Student: A tryptophan sits in a loop at this site on an archaeal thioredoxin. What surrounds it?

The target sequence is MSRPVLTDFFATWCGPCKMQTPILEELKEKLGEQVEIRKVDVDQNMEAAMKYGIRVVPTLIIEKDGEVKEKLEGVTRADALEQLLKPLIEEE

The starting 63-residue minibinder is DEEEEIREKAIDFFLFVYRRLLRESGGKESKSEIRRKLYNKFHSYFKKNGIEEALLDLLKKIQ

In silico complex, binder last:
């Protein structure tokens, strides 16, 4: 029904953020339409960055039904993200 | 409470931007220039959310 949303807060000057992109592409190939993946540039979306209290980039926010379920600071691997997302995909 | 969460999260991002401005300046920008940039970037959001006093307090700490 509703699917979890994974939002990647990044900045264009952020080297580690570039490592996160292919990881998210791998994750999308595995999970398909079961997850929505968004990317947000903190410099162009400062209100969103403040709303989520971004302290470092990259930061990944996982949400389900408008509630923050996970906040992951730093580069996070696809297998870790899949472990966190699967139970949310299966929630009613 | 909700206002406290909004304040805390806004302060977190403020400090993130402040640290970035310090790194980019390499010590060449004055503190008043950095304070002006931060004020211009954050004033609207802090005022809109009723937490402008927190912004002013943060700016005072930038000597």
């Amino acid at each position: 029904m509703s699917r979890p949303v994974l939002t990647d807060f990044f900045a264009t000057w952020c080297g580690p953020c570039k490592m996160q992109t292919p990881i998210l592409e791998e994750l999308k190939e595995k999970l398909g339409e079961q997850v929505e993946i968004r990317k947000v540039d903190v410099d162009q979306n400062m209100e969103a960055a403040m709303k989520y209290g971004i302290r470092v980039v990259p930061t990944l926010i996982i949400e389900k039904d408008g509630e923050v379920k996970e906040k992951l600071e730093g580069v996070t691997r696809a297998d870790a993200l899949e472990q966190l997302l699967k139970p949310l995909i299966e929630e009613e | 409470d909700e206002e406290e969460e909004i304040r805390e999260k806004a302060i977190d991002f403020f400090l993130f931007v402040y640290r970035r401005l310090l790194r980019e300046s390499g010590g060449k920008e004055s503190k008043s220039e950095i304070r002006r940039k931060l004020y211009n970037k954050f004033h609207s959001y802090f005022k809109k959310n009723g937490i402008e006093e927190a912004l002013l307090d943060l700016l005072k700490k930038i000597q």

Tutor: The target's Trp13 is joined by loop residues Val42 and Gly53 through Val57, and by a helical stretch bearing Met46, Glu47 and Met50. The binder faces them with its first two helices. All structures and outcomes here are computed, with no experimental confirmation. Each design is compared with the reference, the best one so far.

Student: Is p.Phe42Leu a predicted improvement over the starting design?

Tutor: No, it's a step backward. The binder's Phe42, in helix 2, rests against the target's Met46 and Met50, whereas the smaller leucine only grazes Met46. The binder's Ala10 and Phe46 pick up Met50, and target Val42 passes from binder Phe13 to Phe16. That reshuffling may not repay the lost packing in this setting.

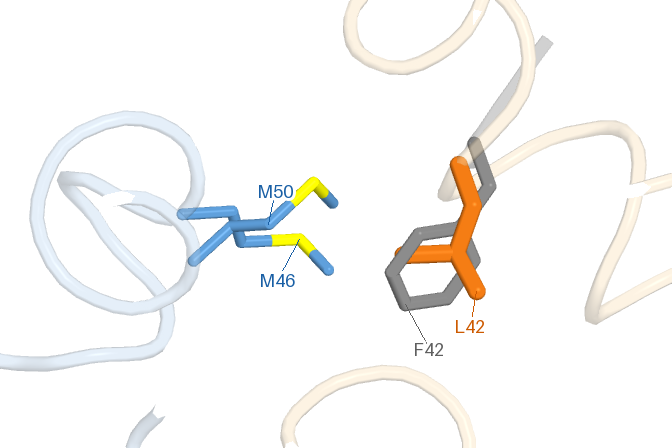
The p.Phe42Leu site with target Met46 and Met50, showing the old side chain in gray, the new in orange and target residues in blue. In every panel, a dashed line is a polar contact in that particular model; the description keeps to bonds found in a majority of the models.

Student: In what direction, if any, does p.Glu5Asp move predicted binding?

Tutor: It stays about where it is. This helix 1 position keeps its negative charge, and neither side chain holds a target contact. The reference stands.

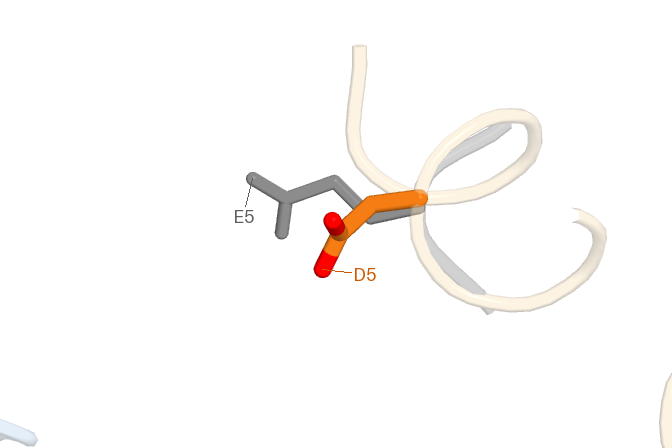
The p.Glu5Asp site, with no target residue close enough to draw.

Student: Is p.Asp1Ser + p.Ile6Ala + p.Lys60Arg bad news for predicted binding?

Tutor: Neither good nor bad. These positions, at the binder's N-terminus and in helices 1 and 3, have no steady contact with the target before or after. None is adopted.

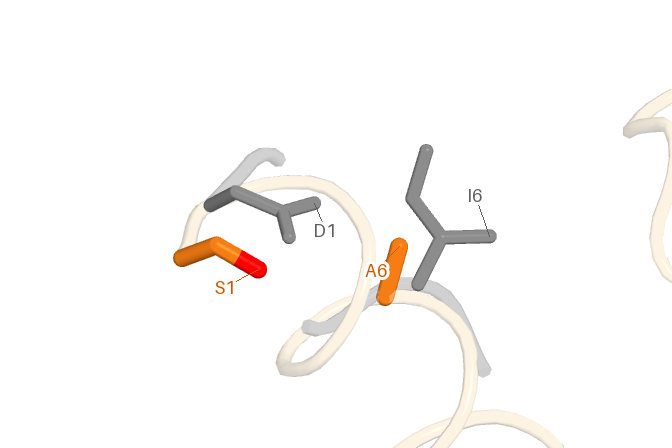
The p.Asp1Ser and p.Ile6Ala sites, with no target residue in range.

Student: Describe the change in predicted affinity from p.Glu3Lys + p.Asp57Asn + p.Leu58Ala.

Tutor: Predicted affinity rises, and this becomes the reference. Position 3 in helix 1 and positions 57 and 58 in helix 3 stay off the interface, so contacts don't explain it. Making the binder more positive might help, but no substitution can be credited alone.

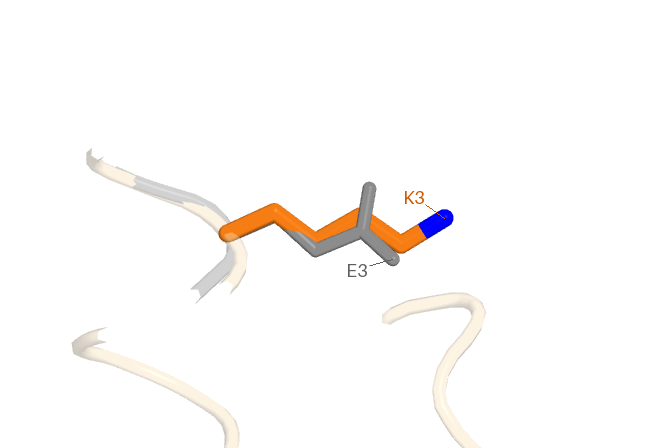
The p.Glu3Lys site, too far from the target for any of its residues to appear.

Student: Is p.Leu15Trp + p.Asn40Arg + p.Lys60Arg predicted to bind more strongly than the reference?

Tutor: Yes, the prediction is stronger, and all three carry forward. There is one in each helix, and none engages the target before or after. Any benefit is presumably indirect, perhaps through the binder's own fold.

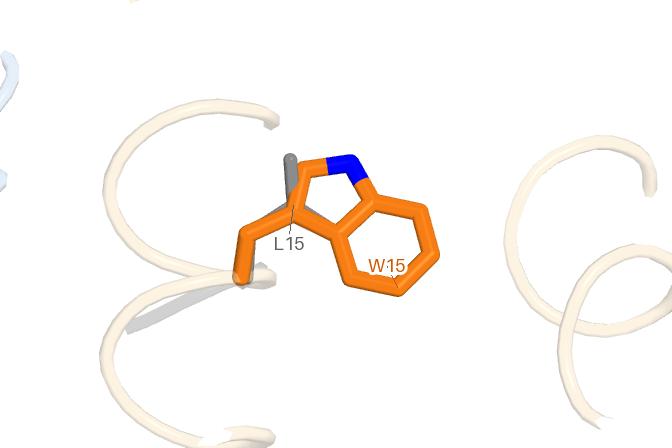
The p.Leu15Trp site, with no target residue near enough to show.

Student: Does p.Lys28Arg undermine what the reference does well?

Tutor: No, it keeps pace in the prediction. One positive side chain replaces another in a binder loop, neither with a lasting hold on the target. Lys28 stays.

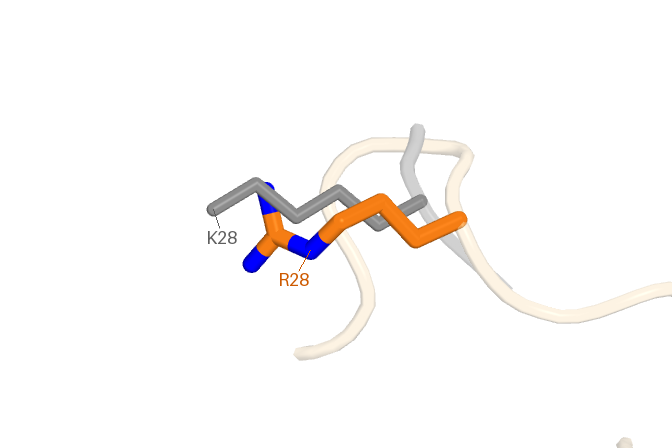
The p.Lys28Arg site, with no target residue in range.

Student: Is p.Phe13Leu + p.Tyr45Asp + p.Lys48Met a predicted improvement?

Tutor: No, it's a long step backward, and no reliable bound arrangement emerges. In the reference, the binder's Phe13 in helix 1 nestles among target Val42, Met46, Ala49, Met50 and Ile54. In helix 2, Tyr45 lies against target Glu47 and Met50, while Lys48 forms a salt bridge with Glu47. The design removes both rings and replaces attraction to Glu47 with possible repulsion; any of that could be responsible.

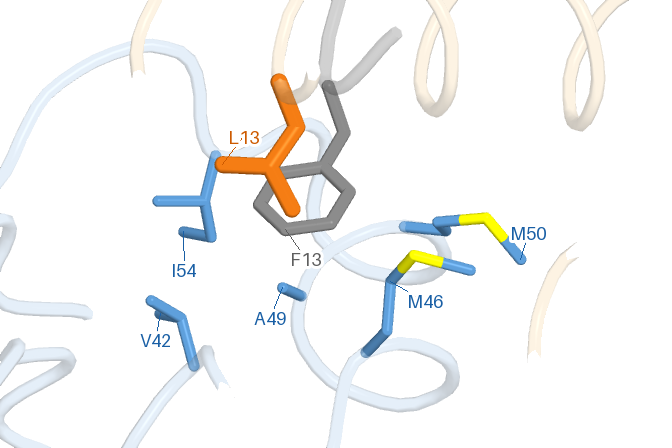
The p.Phe13Leu site with target Val42, Met46, Ala49, Met50 and Ile54.

Student: Which way does p.Lys9Trp + p.Phe13His + p.Phe42Leu move predicted binding?

Tutor: Sharply downward, leaving the binder's placement uncertain. Its Lys9 in helix 1 lies along target Tyr52 and Gly53, where tryptophan may be too bulky. Histidine brings polarity to the hydrophobic patch that binder Phe13 fills, and the Phe42 ring leaves the target's methionines. Their shares can't be separated.

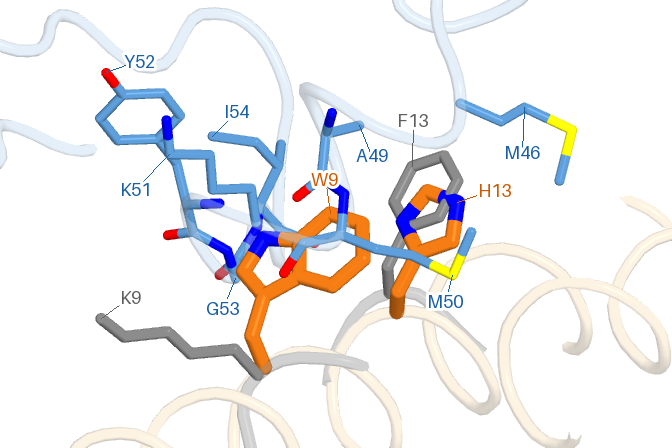
The p.Phe13His and p.Lys9Trp sites, laid onto the earlier pose, with target Met46 and Ala49 through Ile54.

Student: Is p.Arg20Ile bad news for predicted binding?

Tutor: Yes, very bad news, with no dependable docking. The binder's Arg20 in helix 1 lies against target Trp13 and forms a salt bridge with target Asp43. Arginine's long chain and flat, charged tip suit a tryptophan ring, and short, branched isoleucine probably can't stand in.

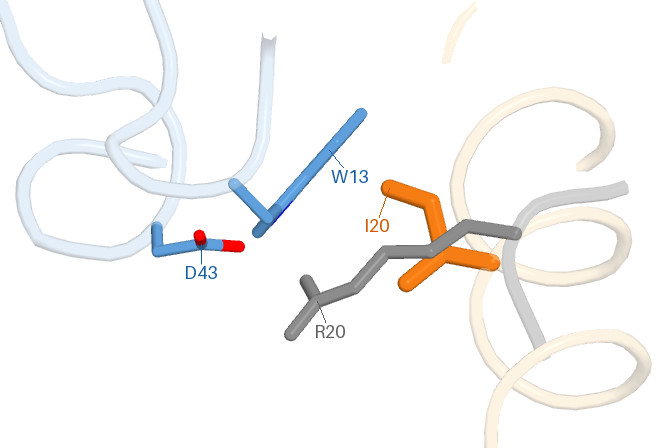
The p.Arg20Ile site with target Trp13 and Asp43.

Student: What happens to predicted affinity with p.Asp12Glu + p.Ile51Leu + p.Arg60Lys?

Tutor: Predicted affinity falls steeply. The binder's Asp12 in helix 1 fits against target Gly53 and Arg55. The longer glutamate keeps Arg55 and reaches target Lys71 for a salt bridge, but loses Gly53. A close fit may matter more than an extra charge pair, though the helix 3 substitutions, both off the interface, could contribute.

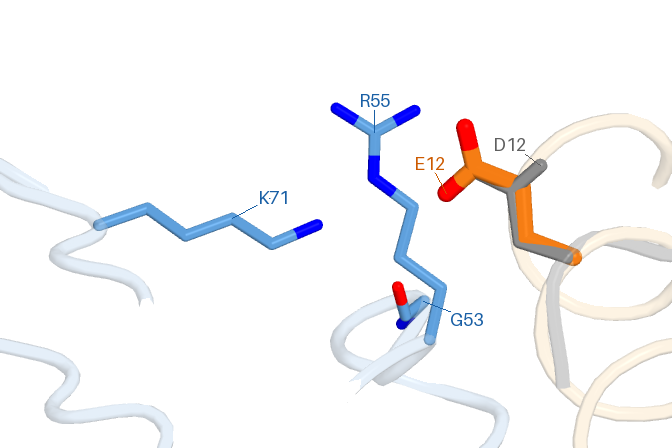
The p.Asp12Glu site with target Gly53, Arg55 and Lys71.

Student: Is p.Asp12Phe + p.Arg20Trp + p.Lys48Leu a stronger binder in the prediction?

Tutor: No, it's predicted to be far weaker and finds no convincing position. Hydrophobic side chains replace the charges that face target Arg55, Asp43 and Glu47. They offer surface but can't pair with those charges, which plausibly adds to the loss.

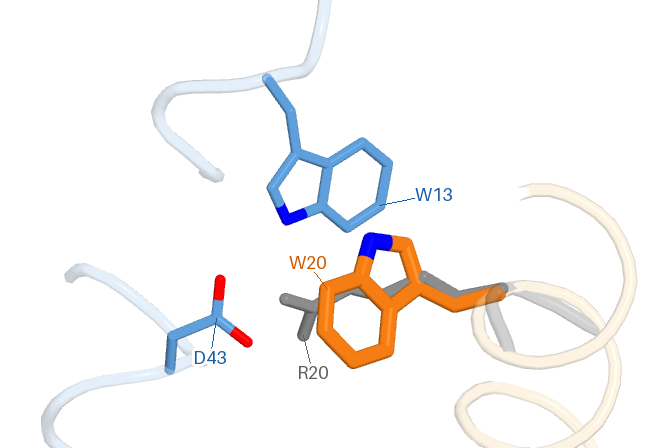
The p.Arg20Trp site, laid onto the earlier pose, with target Trp13 and Asp43.

Student: Does p.Val17Ala undermine the reference?

Tutor: No, it builds on it in the prediction and becomes the new reference. Neither residue makes steady target contact. Alanine favors helices more than valine does, so it may steady helix 1 beside the binder's Phe16, but that is an inference.

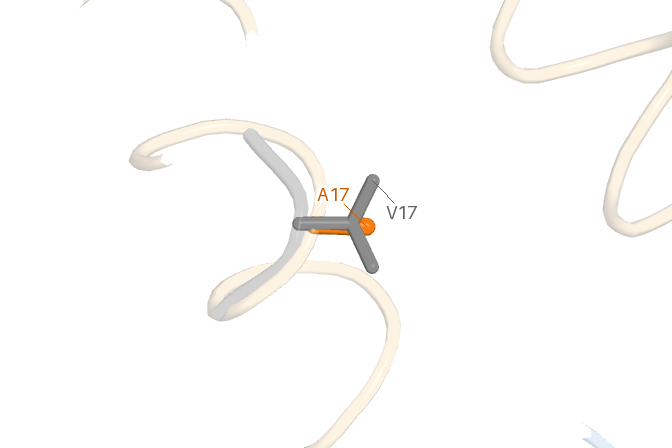
The p.Val17Ala site, with no target residue close enough to draw.

Student: Is p.Glu5Asp + p.Ile11Val + p.Phe42Leu a predicted improvement?

Tutor: No, it's on par, so the reference stands. Binder positions 5 and 11 remain off the interface. Leu42 keeps target Met50 but gives up Met46; binder Phe46 gains Met50, and binder Phe13 loses target Val42. The cost of leucine seems to depend on its surroundings.

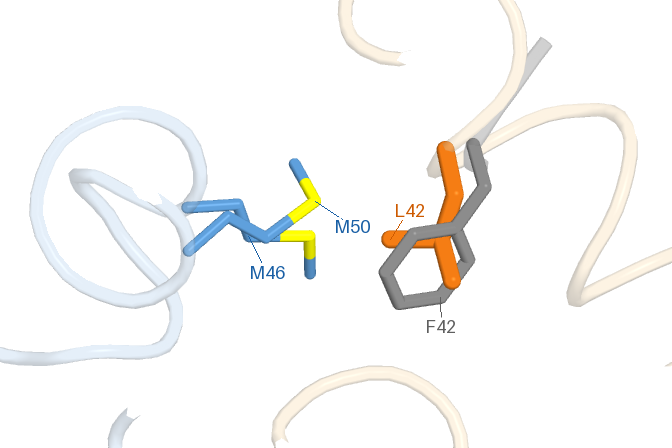
The p.Phe42Leu site with target Met46 and Met50.

Student: In what direction does p.Phe16Val + p.Phe42Tyr + p.Tyr45Asn move predicted binding?

Tutor: Far downward, with no trustworthy complex. The binder's Phe16 spans target Trp13, Val42 and Arg55 through Val57, a surface valine is probably too small to cover. Tyr42 adds a hydroxyl near the target's methionines, and Asn45 removes the ring over target Glu47 and Met50. No single culprit is isolated.

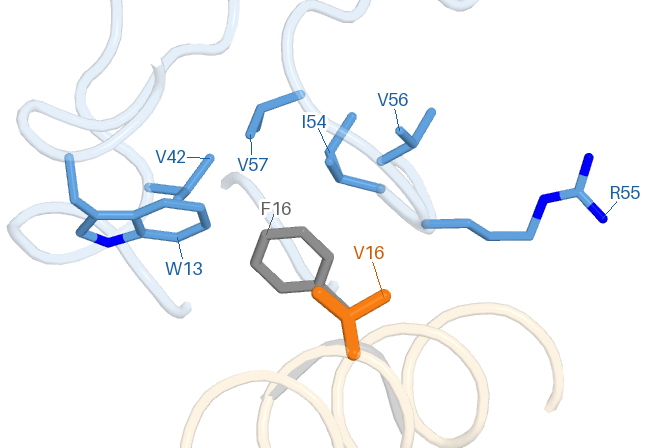
The p.Phe16Val site, laid onto the earlier pose, with target Trp13, Val42 and Ile54 through Val57.

Student: Is p.Arg19Asp + p.Arg20Ile + p.Tyr45Asn bad news for predicted binding?

Tutor: Yes, very bad, and the binder has no well-defined placement. In the reference, its Arg19 in helix 1 donates a hydrogen bond to the backbone of target Arg55, which aspartate can't do. The Tyr45 ring goes too, as does Arg20, whose replacement is already costly alone. Arg20 now touches target Trp13 without a steady salt bridge, suggesting that its packing matters.

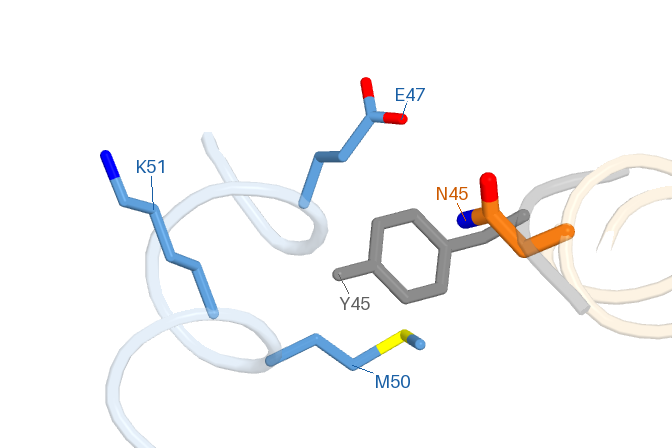
The p.Tyr45Asn site with target Glu47, Met50 and Lys51.

Student: Describe the change in predicted affinity from p.Asp1Asn + p.Phe42Leu + p.His43Ser.

Tutor: Predicted affinity rises, and all three enter the reference. Again the binder's Leu42 holds target Met50 but not Met46, its Phe46 joins in on Met50, and its Phe13 lets go of target Val42. Binder positions 1 and 43 make no steady contact, although serine might give its helix 2 neighbors room to settle. The gain belongs to the set.

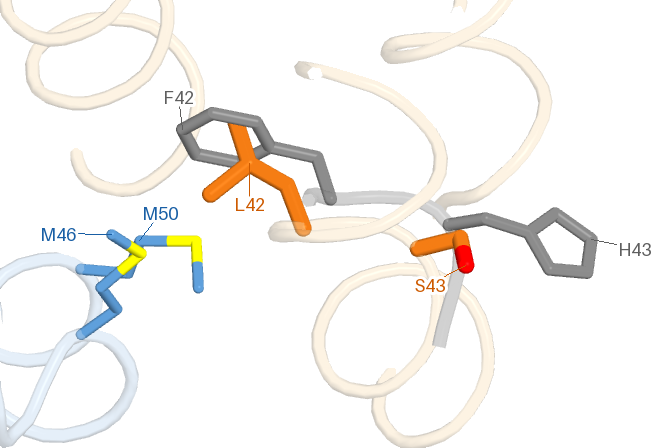
The p.Phe42Leu and p.His43Ser sites with target Met46 and Met50.

Student: Is p.Arg7Ile + p.Phe16Tyr + p.Ala17Thr predicted to be stronger than the reference?

Tutor: No, the prediction is weaker. Binder Tyr16 retains most of phenylalanine's partners but loses target Val56, even as binder Phe13 regains target Val42 and Arg20 regains its bridge to target Asp43. Positions 7 and 17 don't engage the target. The hydroxyl may fit poorly, or threonine, branched like valine, may undo alanine's benefit.

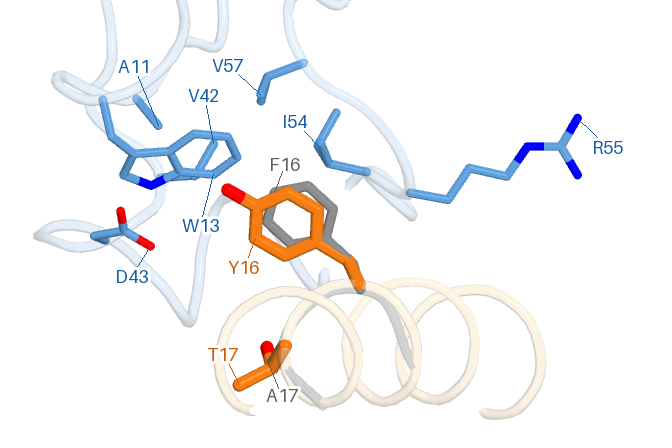
The p.Phe16Tyr and p.Ala17Thr sites with target residues including Trp13, Val42, Asp43, Arg55 and Val57.

Student: Does p.Ala10Asn + p.Asp12Gln + p.Arg19His undermine the reference?

Tutor: Yes, severely in the prediction, which yields no credible binding mode. The binder's Ala10 just brushes target Met50, where asparagine adds polar bulk. Gln12 is longer than the aspartate beside target Gly53 and Arg55, and uncharged, while His19 may fall short of the Arg55 backbone. Any of these could be at fault.

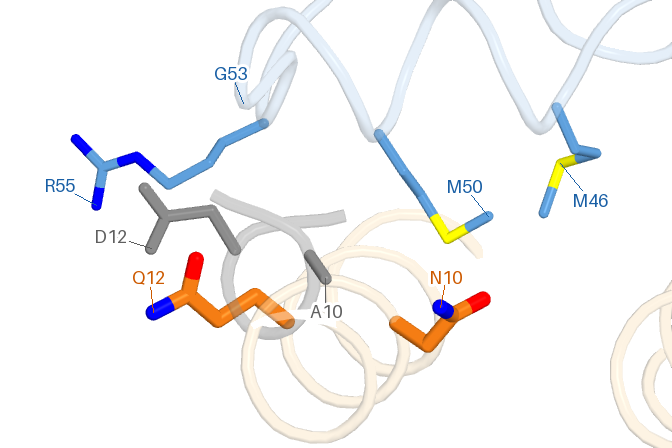
The p.Asp12Gln and p.Ala10Asn sites with target Met46, Met50, Gly53 and Arg55.

Student: Is p.Leu42Phe a predicted improvement?

Tutor: No, it's a step backward. The ring touches both target methionines, and binder Phe13 recovers target Val42, but binder Lys41 loses Met46 and binder Phe46 loses Met50. Leucine is favored here and phenylalanine in the starting design, so the choice apparently depends on how the rest of the binder packs.

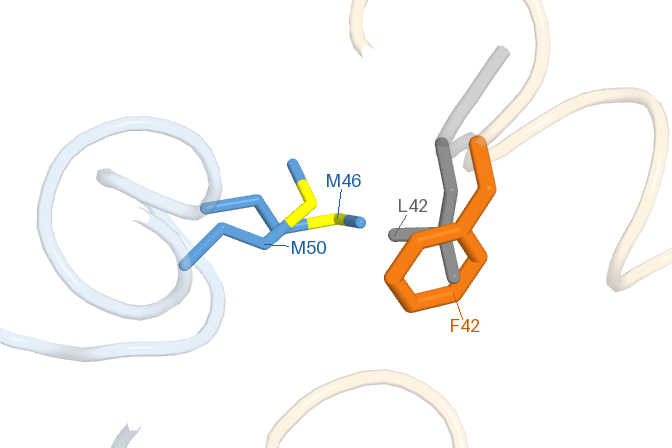
The p.Leu42Phe site with target Met46 and Met50.

Student: Which design is best overall?

Tutor: The one combining p.Asp1Asn + p.Glu3Lys + p.Leu15Trp + p.Val17Ala + p.Asn40Arg + p.Phe42Leu + p.His43Ser + p.Asp57Asn + p.Leu58Ala + p.Lys60Arg. It is predicted to bind far better than the start, with a confidently modelled interface.

Its sequence is NEKEEIREKAIDFFWFAYRRLLRESGGKESKSEIRRKLYRKLSSYFKKNGIEEALLNALRKIQ

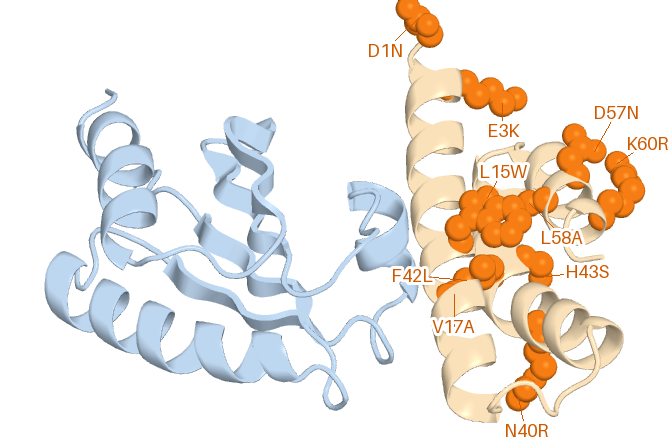
The final complex, with the target pale blue, the binder pale orange and side chains that differ from the start as orange spheres.

Student: What does this target want from a binder?

Tutor: The predictions favor phenylalanine at binder position 13, against the target's methionines and Ile54, and at 16, between target Trp13 and the Arg55 loop. Around them, they favor the binder's long Lys9 along target Gly53, short Asp12 beside target Arg55, Arg19 reaching that residue's backbone, and Arg20 on target Trp13. In helix 2, Leu42, Tyr45 and Phe46 share target Met50, Lys41 covers target Met46, and Lys48 pairs with target Glu47.

They disfavor shrinking the rings at 13, 16 and 45 or making them more polar, lengthening Asp12, and trading interface charges for hydrophobic groups, though only Arg20 among these is tested alone. The predicted gains come mostly with changes away from the interface, such as alanine at 17, while position 42 has to suit its neighbors.